The target is a bacterial plasmid stabilization protein.

Target sequence: MYKIIFTNASFKDIEKLDKKIRGKIITELTSLSRSPLDFKRDIKKLKGVDKNIYRLRVGEFRIIYFLSDIKLIVLRIIDRKDLVKIINAMKLN

Starting minibinder sequence: MEFEEIAERLKKLLKRLVENGEPTDEDVEEYKEIVEELSEELEELFENADEEEIIELDGEVAEYIDLATVKAAAIFDEFIDDLQ

Predicted complex (target, then binder):
């Protein structure tokens, strides 16, 4: 069983979400902490990345997490829609 | 490689991908190298850190992780497919 830890960045990510979505993500993360490599979930390693960085899909959200020892460290929580905005903003610079 | 150098390489790669559209095979390989080095640095950091140090992750490291999430969208087909 892994201990879930949010960084300040991922805490801000989840804090801005509405209560329903936040609750769903917390529920999935809690379940994940018991079986972090369960293939029944939409868990995929980032393409071409070391085995310690993972992506969990919960609806339109993507949770990036890192496994270290007994810790499940939530790095970022990303809304797919925000990704398009980020890419467009990078083009303007 | 240190976090600052990893961030600079990632910024340059992301800018090329935004300007050029699709990644080349060389871009994919550079991304893999960058993220592998990031993973190694994060493992070293987290291995020796207590919970408070992880929670209060340095602002520069948090920014580097943000860049990696954007990069994942630009290179991994599953993010591109999800945007459709």
């Amino acid at each position: 069983m892994y201990k879930i830890i949010f960084t300040n960045a991922s805490f801000k990510d989840i804090e801005k979400l509405d209560k329903k979505i936040r609750g769903k993500i917390i529920t999935e993360l809690t379940s994940l902490s018991r079986s972090p490599l369960d293939f029944k979930r939409d868990i995929k390693k980032l393409k071409g990345v070391d085995k310690n960085i993972y992506r969990l899909r919960v609806g339109e959200f993507r949770i990036i997490y890192f496994l270290s020892d007994i810790k499940l460290i939530v790095l970022r929580i990303i809304d797919r829609k925000d990704l398009v905005k980020i890419i467009n903003a990078m083009k303007l610079n | 490689m240190e976090f600052e150098e990893i961030a600079e390489r990632l910024k340059k790669l992301l800018k090329r991908l935004v300007e050029n559209g699709e990644p080349t095979d060389e871009d994919v390989e550079e991304y893999k190298e960058i993220v592998e080095e990031l993973s190694e640095e994060l493992e070293e950091l987290f291995e020796n850190a207590d919970e408070e140090e992880i929670i209060e992750l340095d602002g520069e490291v948090a920014e580097y992780i943000d860049l990696a999430t954007v990069k994942a969208a630009a290179i991994f087909d599953e993010f591109i497919d999800d945007l459709q």

All structures and changes in binding described here came from prediction, not from experiment.

## Step 1: E36N/E51V/D66Q/A72V

The swaps E36N/E51V/D66Q/A72V were predicted to impair binding, and the starting design remained the parent sequence. In that design, binder E51 and D66 formed salt bridges with target K3 and R76, respectively, while A72 grazed target L46 and E36 had no steady partner. Removing those acids may have cost electrostatic attraction, but the variant could not be placed reliably on the target, so its contacts were unknown.

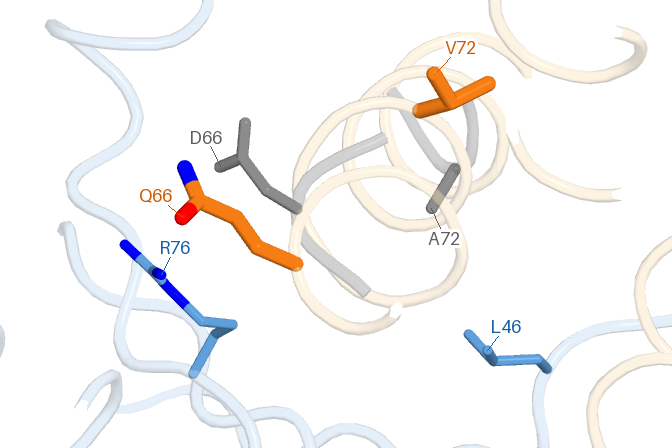
D66Q/A72V near target L46 and R76, with old side chains in gray, new ones in orange and target residues in blue. These views use one predicted model apiece and draw its polar contacts as dashes; the text goes by what most predictions agree on, which may be fewer bonds.

## Step 2: V35M

V35M, in helix 2, was predicted to be neutral and was not kept. The longer, more flexible methionine rested against target V49, as valine had. The binder shifted, and its V70 exchanged target I86 for R76 and I78, apparently rearranging the packing without a net gain.

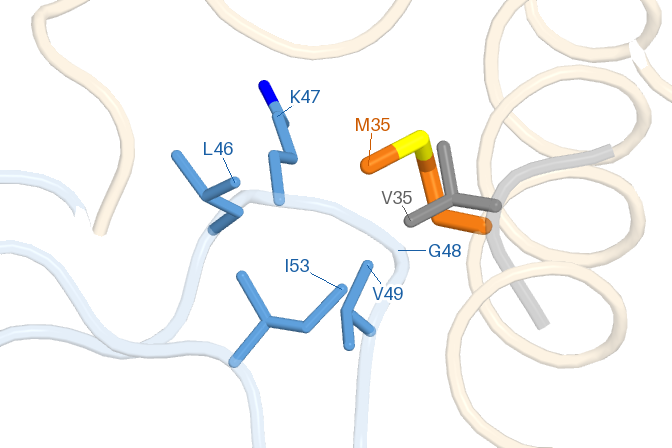
V35M with target L46, K47, G48, V49 and I53.

## Step 3: E36D

E36D left predicted binding essentially unchanged, and the parent sequence stood. Unlike the glutamate, the shorter aspartate lay against target K51, though without a salt bridge. Elsewhere, binder D77 paired with target R55, while binder L83 lost target R80.

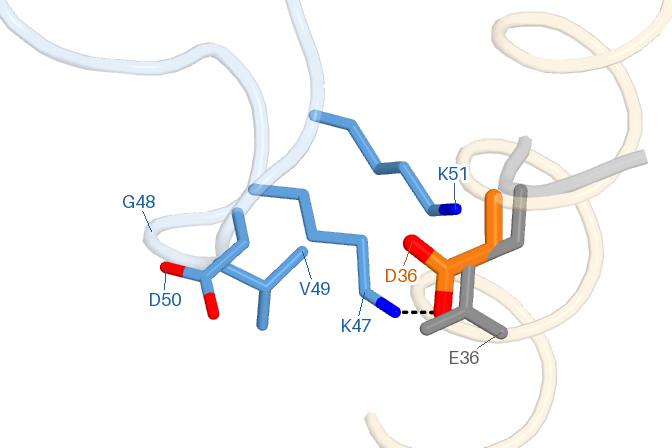
E36D beside the target loop from K47 to K51.

## Step 4: V35M/E36S/E43Q/E60D

The predicted effect of V35M/E36S/E43Q/E60D was positive, and this variant became the parent sequence. Binder E43 had hydrogen-bonded to target S68. Q43, whose amide can both donate and accept hydrogen bonds, bonded to target N52 instead and stayed against target F66.

Binder M35 and S36 only brushed the target's L46–V49 loop, and position 60 remained without a partner, but binder Y31 and K32 now met target K47. V35M had been neutral alone, so the gain presumably needed at least one of the other swaps.

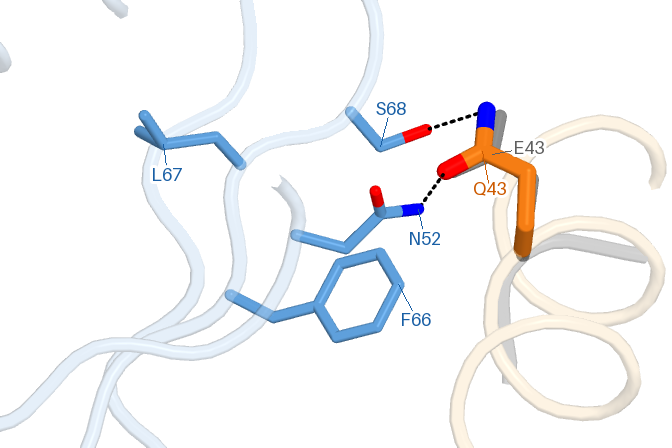
E43Q with target N52, F66, L67 and S68.

## Step 5: K11E/K32E/D81E

K11E/K32E/D81E was predicted to improve binding and was carried forward. Binder D81 in helix 4 had only skimmed target K44, whereas the longer E81 formed a salt bridge with target R55. E32 stayed against target K47, now with the opposite charge, and E11 lightly touched target M90.

The binder also moved, bringing its L38 and S39 onto target I53 and giving up the salt bridge from its D66 to target R76. A more acidic surface plausibly suited this lysine- and arginine-rich target, although no swap was isolated.

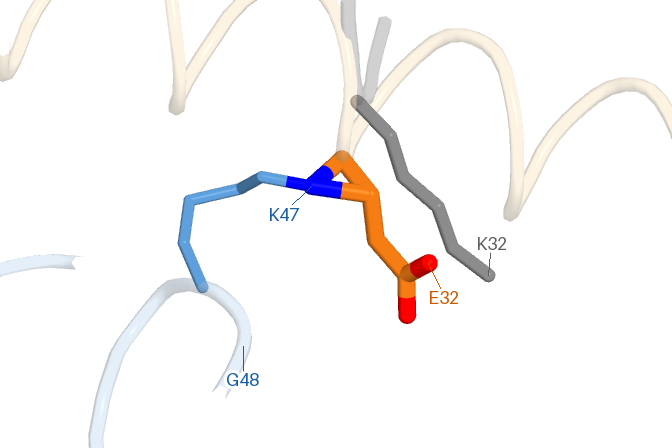
K32E beside target K47 and G48.

## Step 6: K15H/L42I/E51P/A74M

K15H/L42I/E51P/A74M was predicted to be strongly deleterious and was discarded. Proline at binder position 51, in helix 3, lost both the salt bridge with target K3 and the contact with target I5. The β-branched I42 retained target F66 but not I53. H15 kept target M90, and M74 extended from target L83 to I86 and I87. That added hydrophobic contact apparently could not offset the losses, or itself caused crowding.

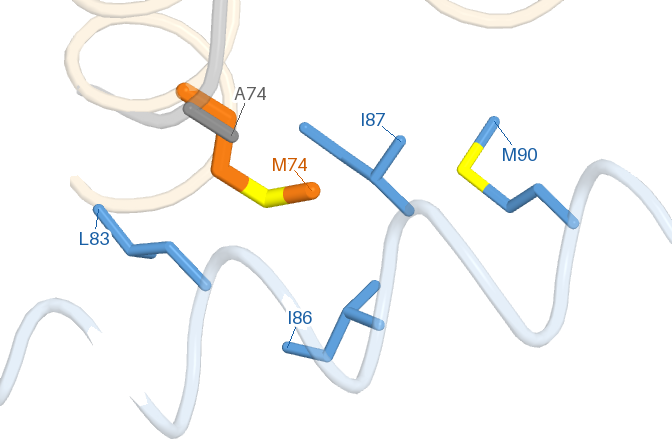
A74M with target L83, I86, I87 and M90.

## Step 7: E11W/L42F/I55S/L57Y

For E11W/L42F/I55S/L57Y, the predicted effect was strongly negative, so the parent sequence was retained. Binder S55 preserved the backbone hydrogen bond to target N8 but lost the isoleucine's contact with target I5. F42 added target L75 to I53 and F66, while W11 and Y57 remained as peripheral as their predecessors. Lost nonpolar surface at 55 and excess bulk at 42 were both plausible causes.

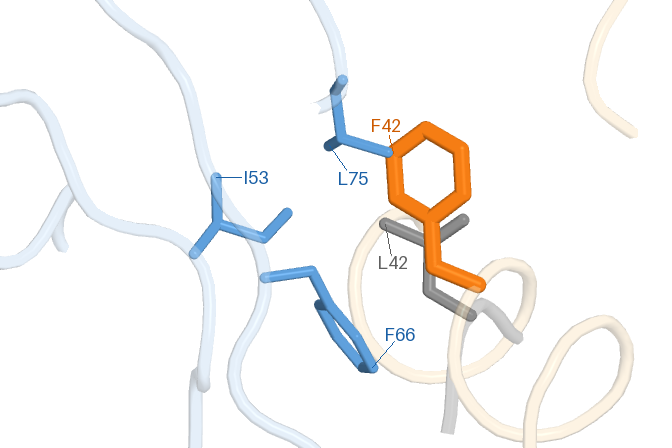
L42F among target I53, F66 and L75.

## Step 8: M35Y/F46M/E81D

A large predicted impairment followed M35Y/F46M/E81D, and the swaps were dropped. Binder F46 had covered F66, I73 and L75 on the target's sheet, whereas methionine missed L75. Y35 added target V49, and D81 traded target R55 for salt bridges with K44 and R57. The hydrophobic patch may have needed the broad phenyl ring, although the other swaps could also have contributed.

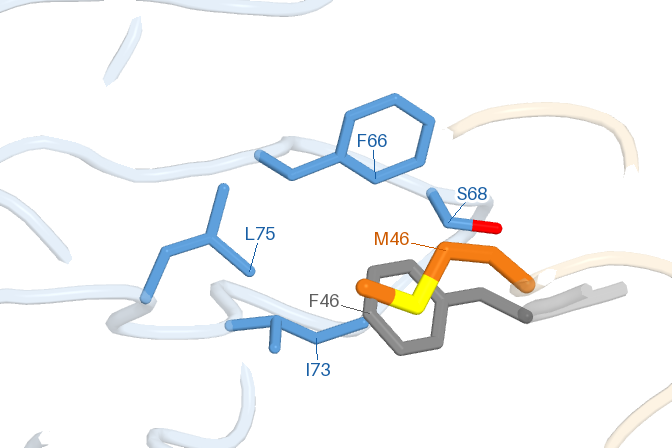
F46M with target F66, S68, I73 and L75.

## Step 9: S36A/A74G/F76W

S36A/A74G/F76W was predicted to impair binding severely and was set aside. Binder F76 had nestled against target K44, L46 and R55, but the larger tryptophan found no steady contact. G74 kept little of the alanine's contact with target L83, and glycine also tends to destabilize helices. A36 lost a faint contact with target K51. Poorer seating of helix 4 was a likely explanation.

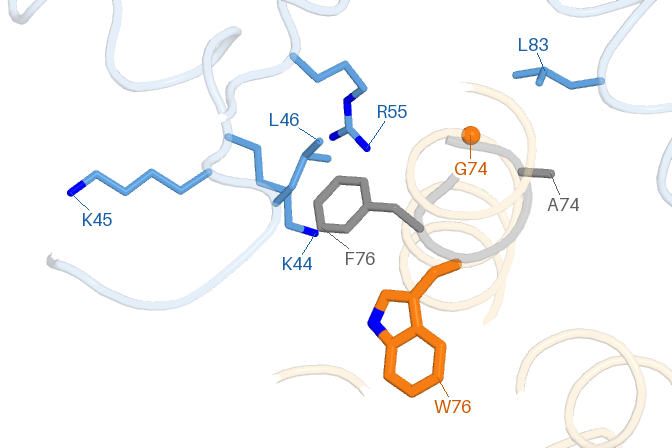
F76W/A74G with target K44, K45, L46, R55 and L83.

## Step 10: E2K/E32K/M35V/V70I

The combination E2K/E32K/M35V/V70I was predicted to be neutral, leaving the parent sequence in place. Binder K32 drew back from target K47, V35 kept target L46 but lost I53, and K2 had no partner. I70 settled against target R76, which valine had only brushed, and binder E81 gained a salt bridge with target K44. Either the earlier swaps at 32 and 35 mattered little, or these gains compensated for reversing them.

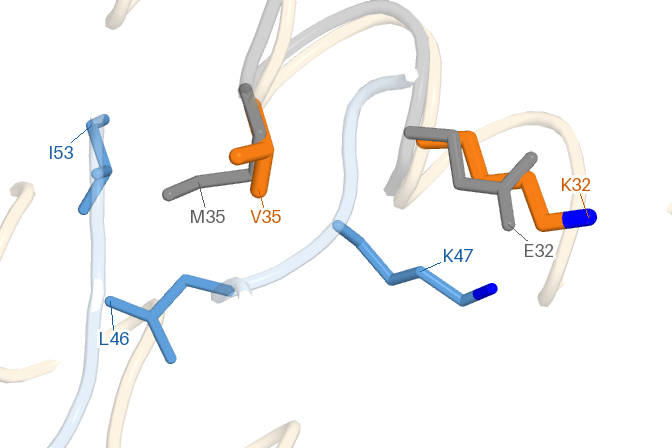
M35V/E32K with target L46, K47 and I53.

## Step 11: T69W

T69W alone had a strongly negative predicted effect and was rejected. The threonine in helix 4 had fitted against target I64 and R76, while tryptophan spread across target I53, I64 and L75. Binder A73 and E78 lost target L83 and I87, respectively, as other contacts formed nearby. The bulky indole probably disturbed how the helix lay on the target.

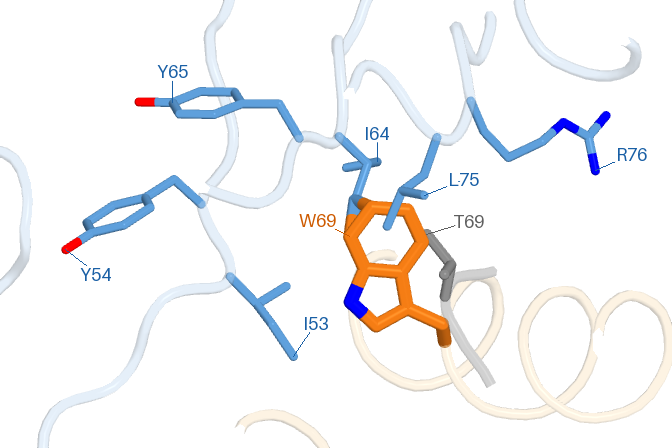
T69W with target I53, Y54, I64, Y65, L75 and R76.

## Step 12: D66I

The single swap D66I was predicted to be highly deleterious, and the aspartate stayed. It had only lightly touched target A9, L75 and R76, whereas isoleucine pressed against A9 and R76, and binder T69 lost target I64. Even without a steady salt bridge, a negative charge may have suited the neighborhood of the arginine better than a branched hydrocarbon did.

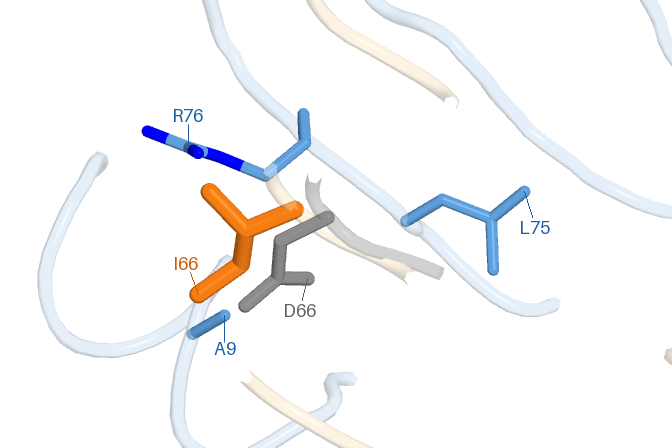
D66I beside target A9, L75 and R76.

## Step 13: I54T/I55H/T69Y

I54T/I55H/T69Y was predicted to impair binding greatly and was not adopted. In the parent sequence, I54 lay against target I5, K71 and I73, and I55 against target I5. The swaps made this nonpolar part of helix 3 more polar and again placed a large ring at 69. Either could have hurt, but the modelled complex was too uncertain to show new contacts.

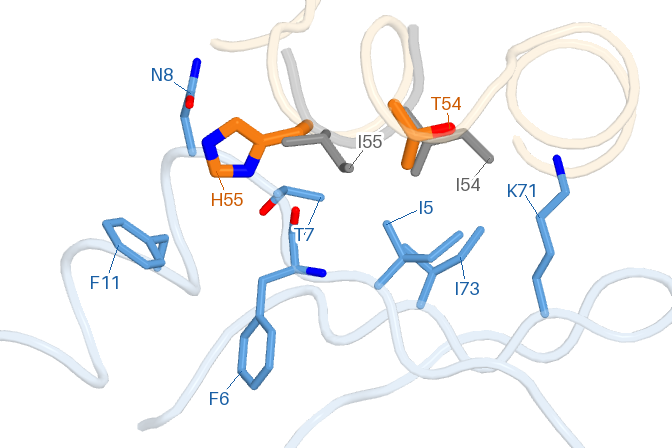
I55H/I54T near target I5, F6, T7, N8, F11, K71 and I73.

## Step 14: L14F/L38R/L42N/E81L

The predicted effect of L14F/L38R/L42N/E81L was markedly negative, and the parent sequence was unchanged. Binder L38 and L42 had shared target I53, with L42 also meeting F66, and arginine and asparagine were poor chemical matches for that patch. E81L removed the acid that paired with target R55, while L14F enlarged the residue facing target M90. No dependable binding geometry emerged, so these explanations rested on the old contacts.

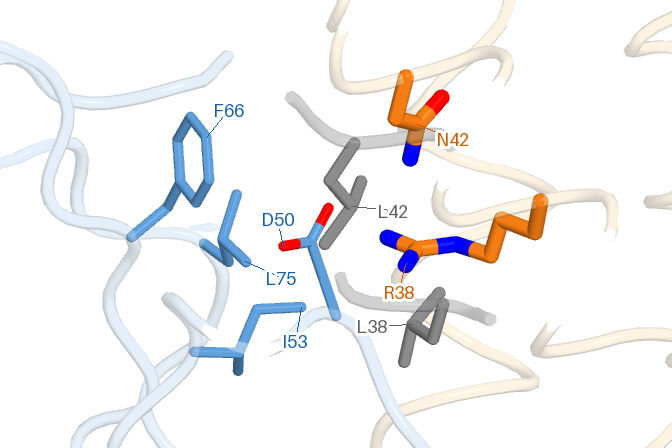
L42N/L38R near target D50, I53, F66 and L75.

## Step 15: L38V

Although chemically conservative, L38V was predicted to be strongly deleterious and was not kept. Leucine had reached firmly onto target I53, which the shorter valine scarcely met, and binder A73 lost target I64. Contacts gained elsewhere did not compensate. Hydrophobicity alone thus seemed insufficient at 38, where leucine's reach, and perhaps its greater helix propensity, counted too.

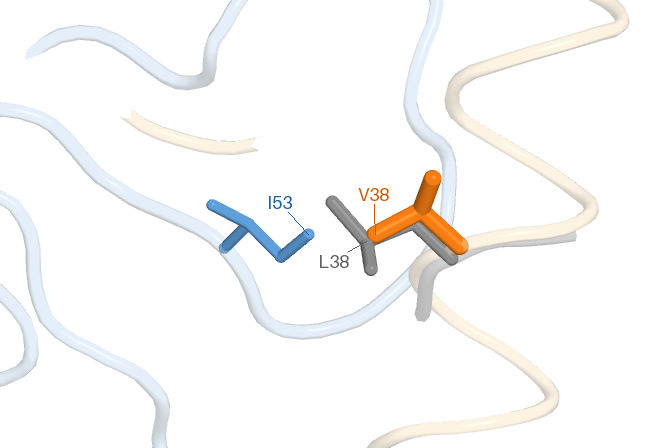
L38V opposite target I53.

## Step 16: V18Y/I55W/D66Y/A73Y

V18Y/I55W/D66Y/A73Y had a large negative predicted effect and was discarded. Binder W55 met target T7, N8 and F11, and Y66 hydrogen-bonded to target D13 and R76. Y73 extended beyond the alanine's partners, target I64 and L83, to R55, R62 and I78.

However, binder D77 lost its salt bridges with target R55 and R62, and Y18 lost the valine's hold on target M90 and K91. The rings may have won their contacts at the expense of better ones.

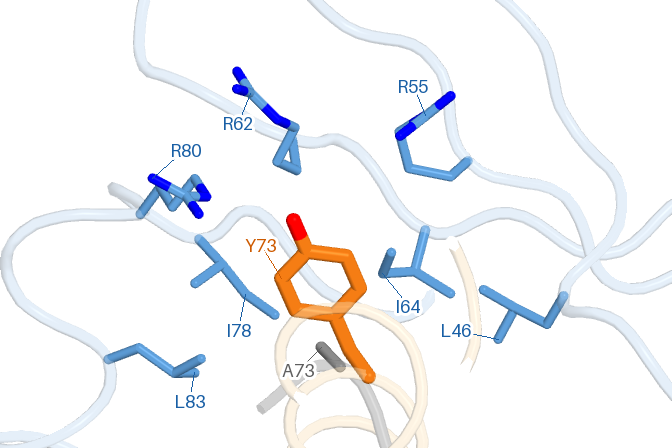
A73Y among target L46, R55, R62, I64, I78, R80 and L83.

## Step 17: I55L

I55L was predicted to be beneficial and gave the new parent sequence. Leucine kept the backbone hydrogen bond to target N8, but its side chain lay against target F11 instead of I5. Elsewhere, the backbone of binder F46 bonded to target K71 and binder E81 paired with target K44, while binder S39 lost its bond to target N52.

Branching farther from the backbone probably let leucine fit against the aromatic ring. Fit seemed to matter beyond mere contact, since W55 had also reached target F11 in a poorly faring combination.

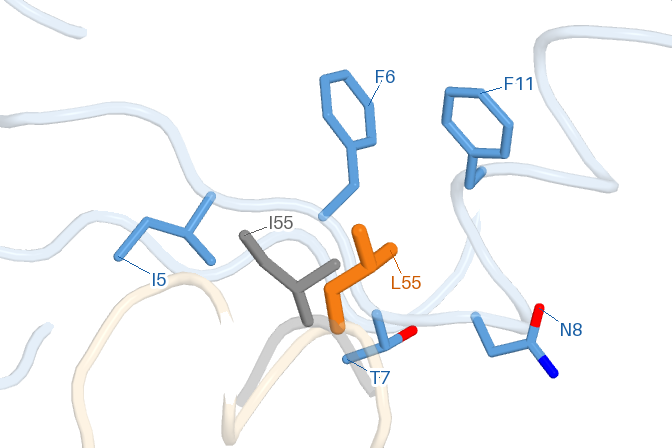
I55L with target I5, F6, T7, N8 and F11.

## Step 18: A73M

A73M was predicted to impair binding sharply and was rejected. Methionine kept the alanine's contacts with target I64 and L83 and added L46, R55 and R62. No contact was lost, so the contacts alone did not explain the result. As with tyrosine earlier, a larger side chain may have crowded the arginines that paired with binder D77.

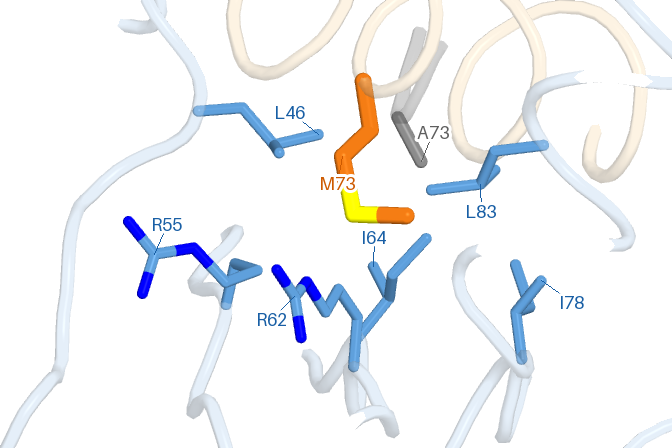
A73M among target L46, R55, R62, I64, I78 and L83.

## What the predictions favor

The best design came from step 17 and carried K11E/K32E/V35M/E36S/E43Q/I55L/E60D/D81E. Its interface was modelled with confidence, and its predicted binding was far better than at the start.

Final sequence: MEFEEIAERLEKLLKRLVENGEPTDEDVEEYEEIMSELSEELQELFENADEEEILELDGDVAEYIDLATVKAAAIFDEFIEDLQ

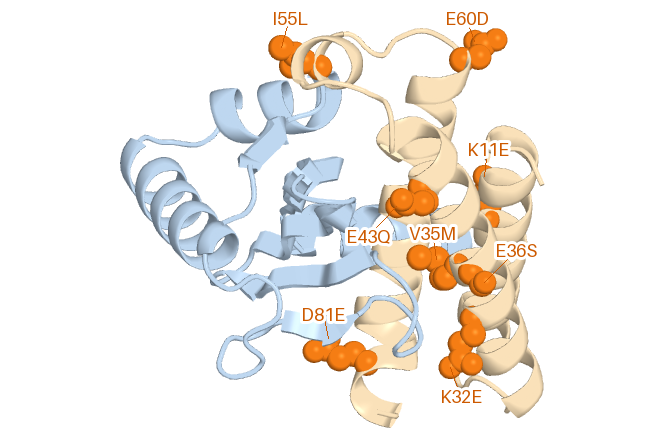
The final complex, with the target in pale blue, the binder in pale orange and side chains that differ from the start as orange spheres.

The predictions favored a closely fitted hydrophobic center, with binder L38, L42 and F46 covering target I53, F66, I73 and L75. In helix 3, nonpolar I54 and L55 suited target I5, I73 and F11, with the backbone at 55 bonded to target N8. In helix 1, L14 and V18 lay against target M90. Helix 4 did best with small residues at 69, 73 and 74, facing target I64 and L83, and with phenylalanine at 76 against target K44 and L46.

Around this center, the predictions favored acids: binder E51 for target K3, D77 for R55, R62 and R80, E78 for R80, and E81 for K44 and R55, together with aspartate at 66 near target R76.

The clearest things to avoid, each deleterious alone in the predictions, were valine at 38, isoleucine at 66, tryptophan at 69 and methionine at 73. Combinations that put polar residues on the hydrophobic patches or removed salt-bridging acids also fared poorly. Throughout, matching the available space and charge appeared to matter more than touching more of the target.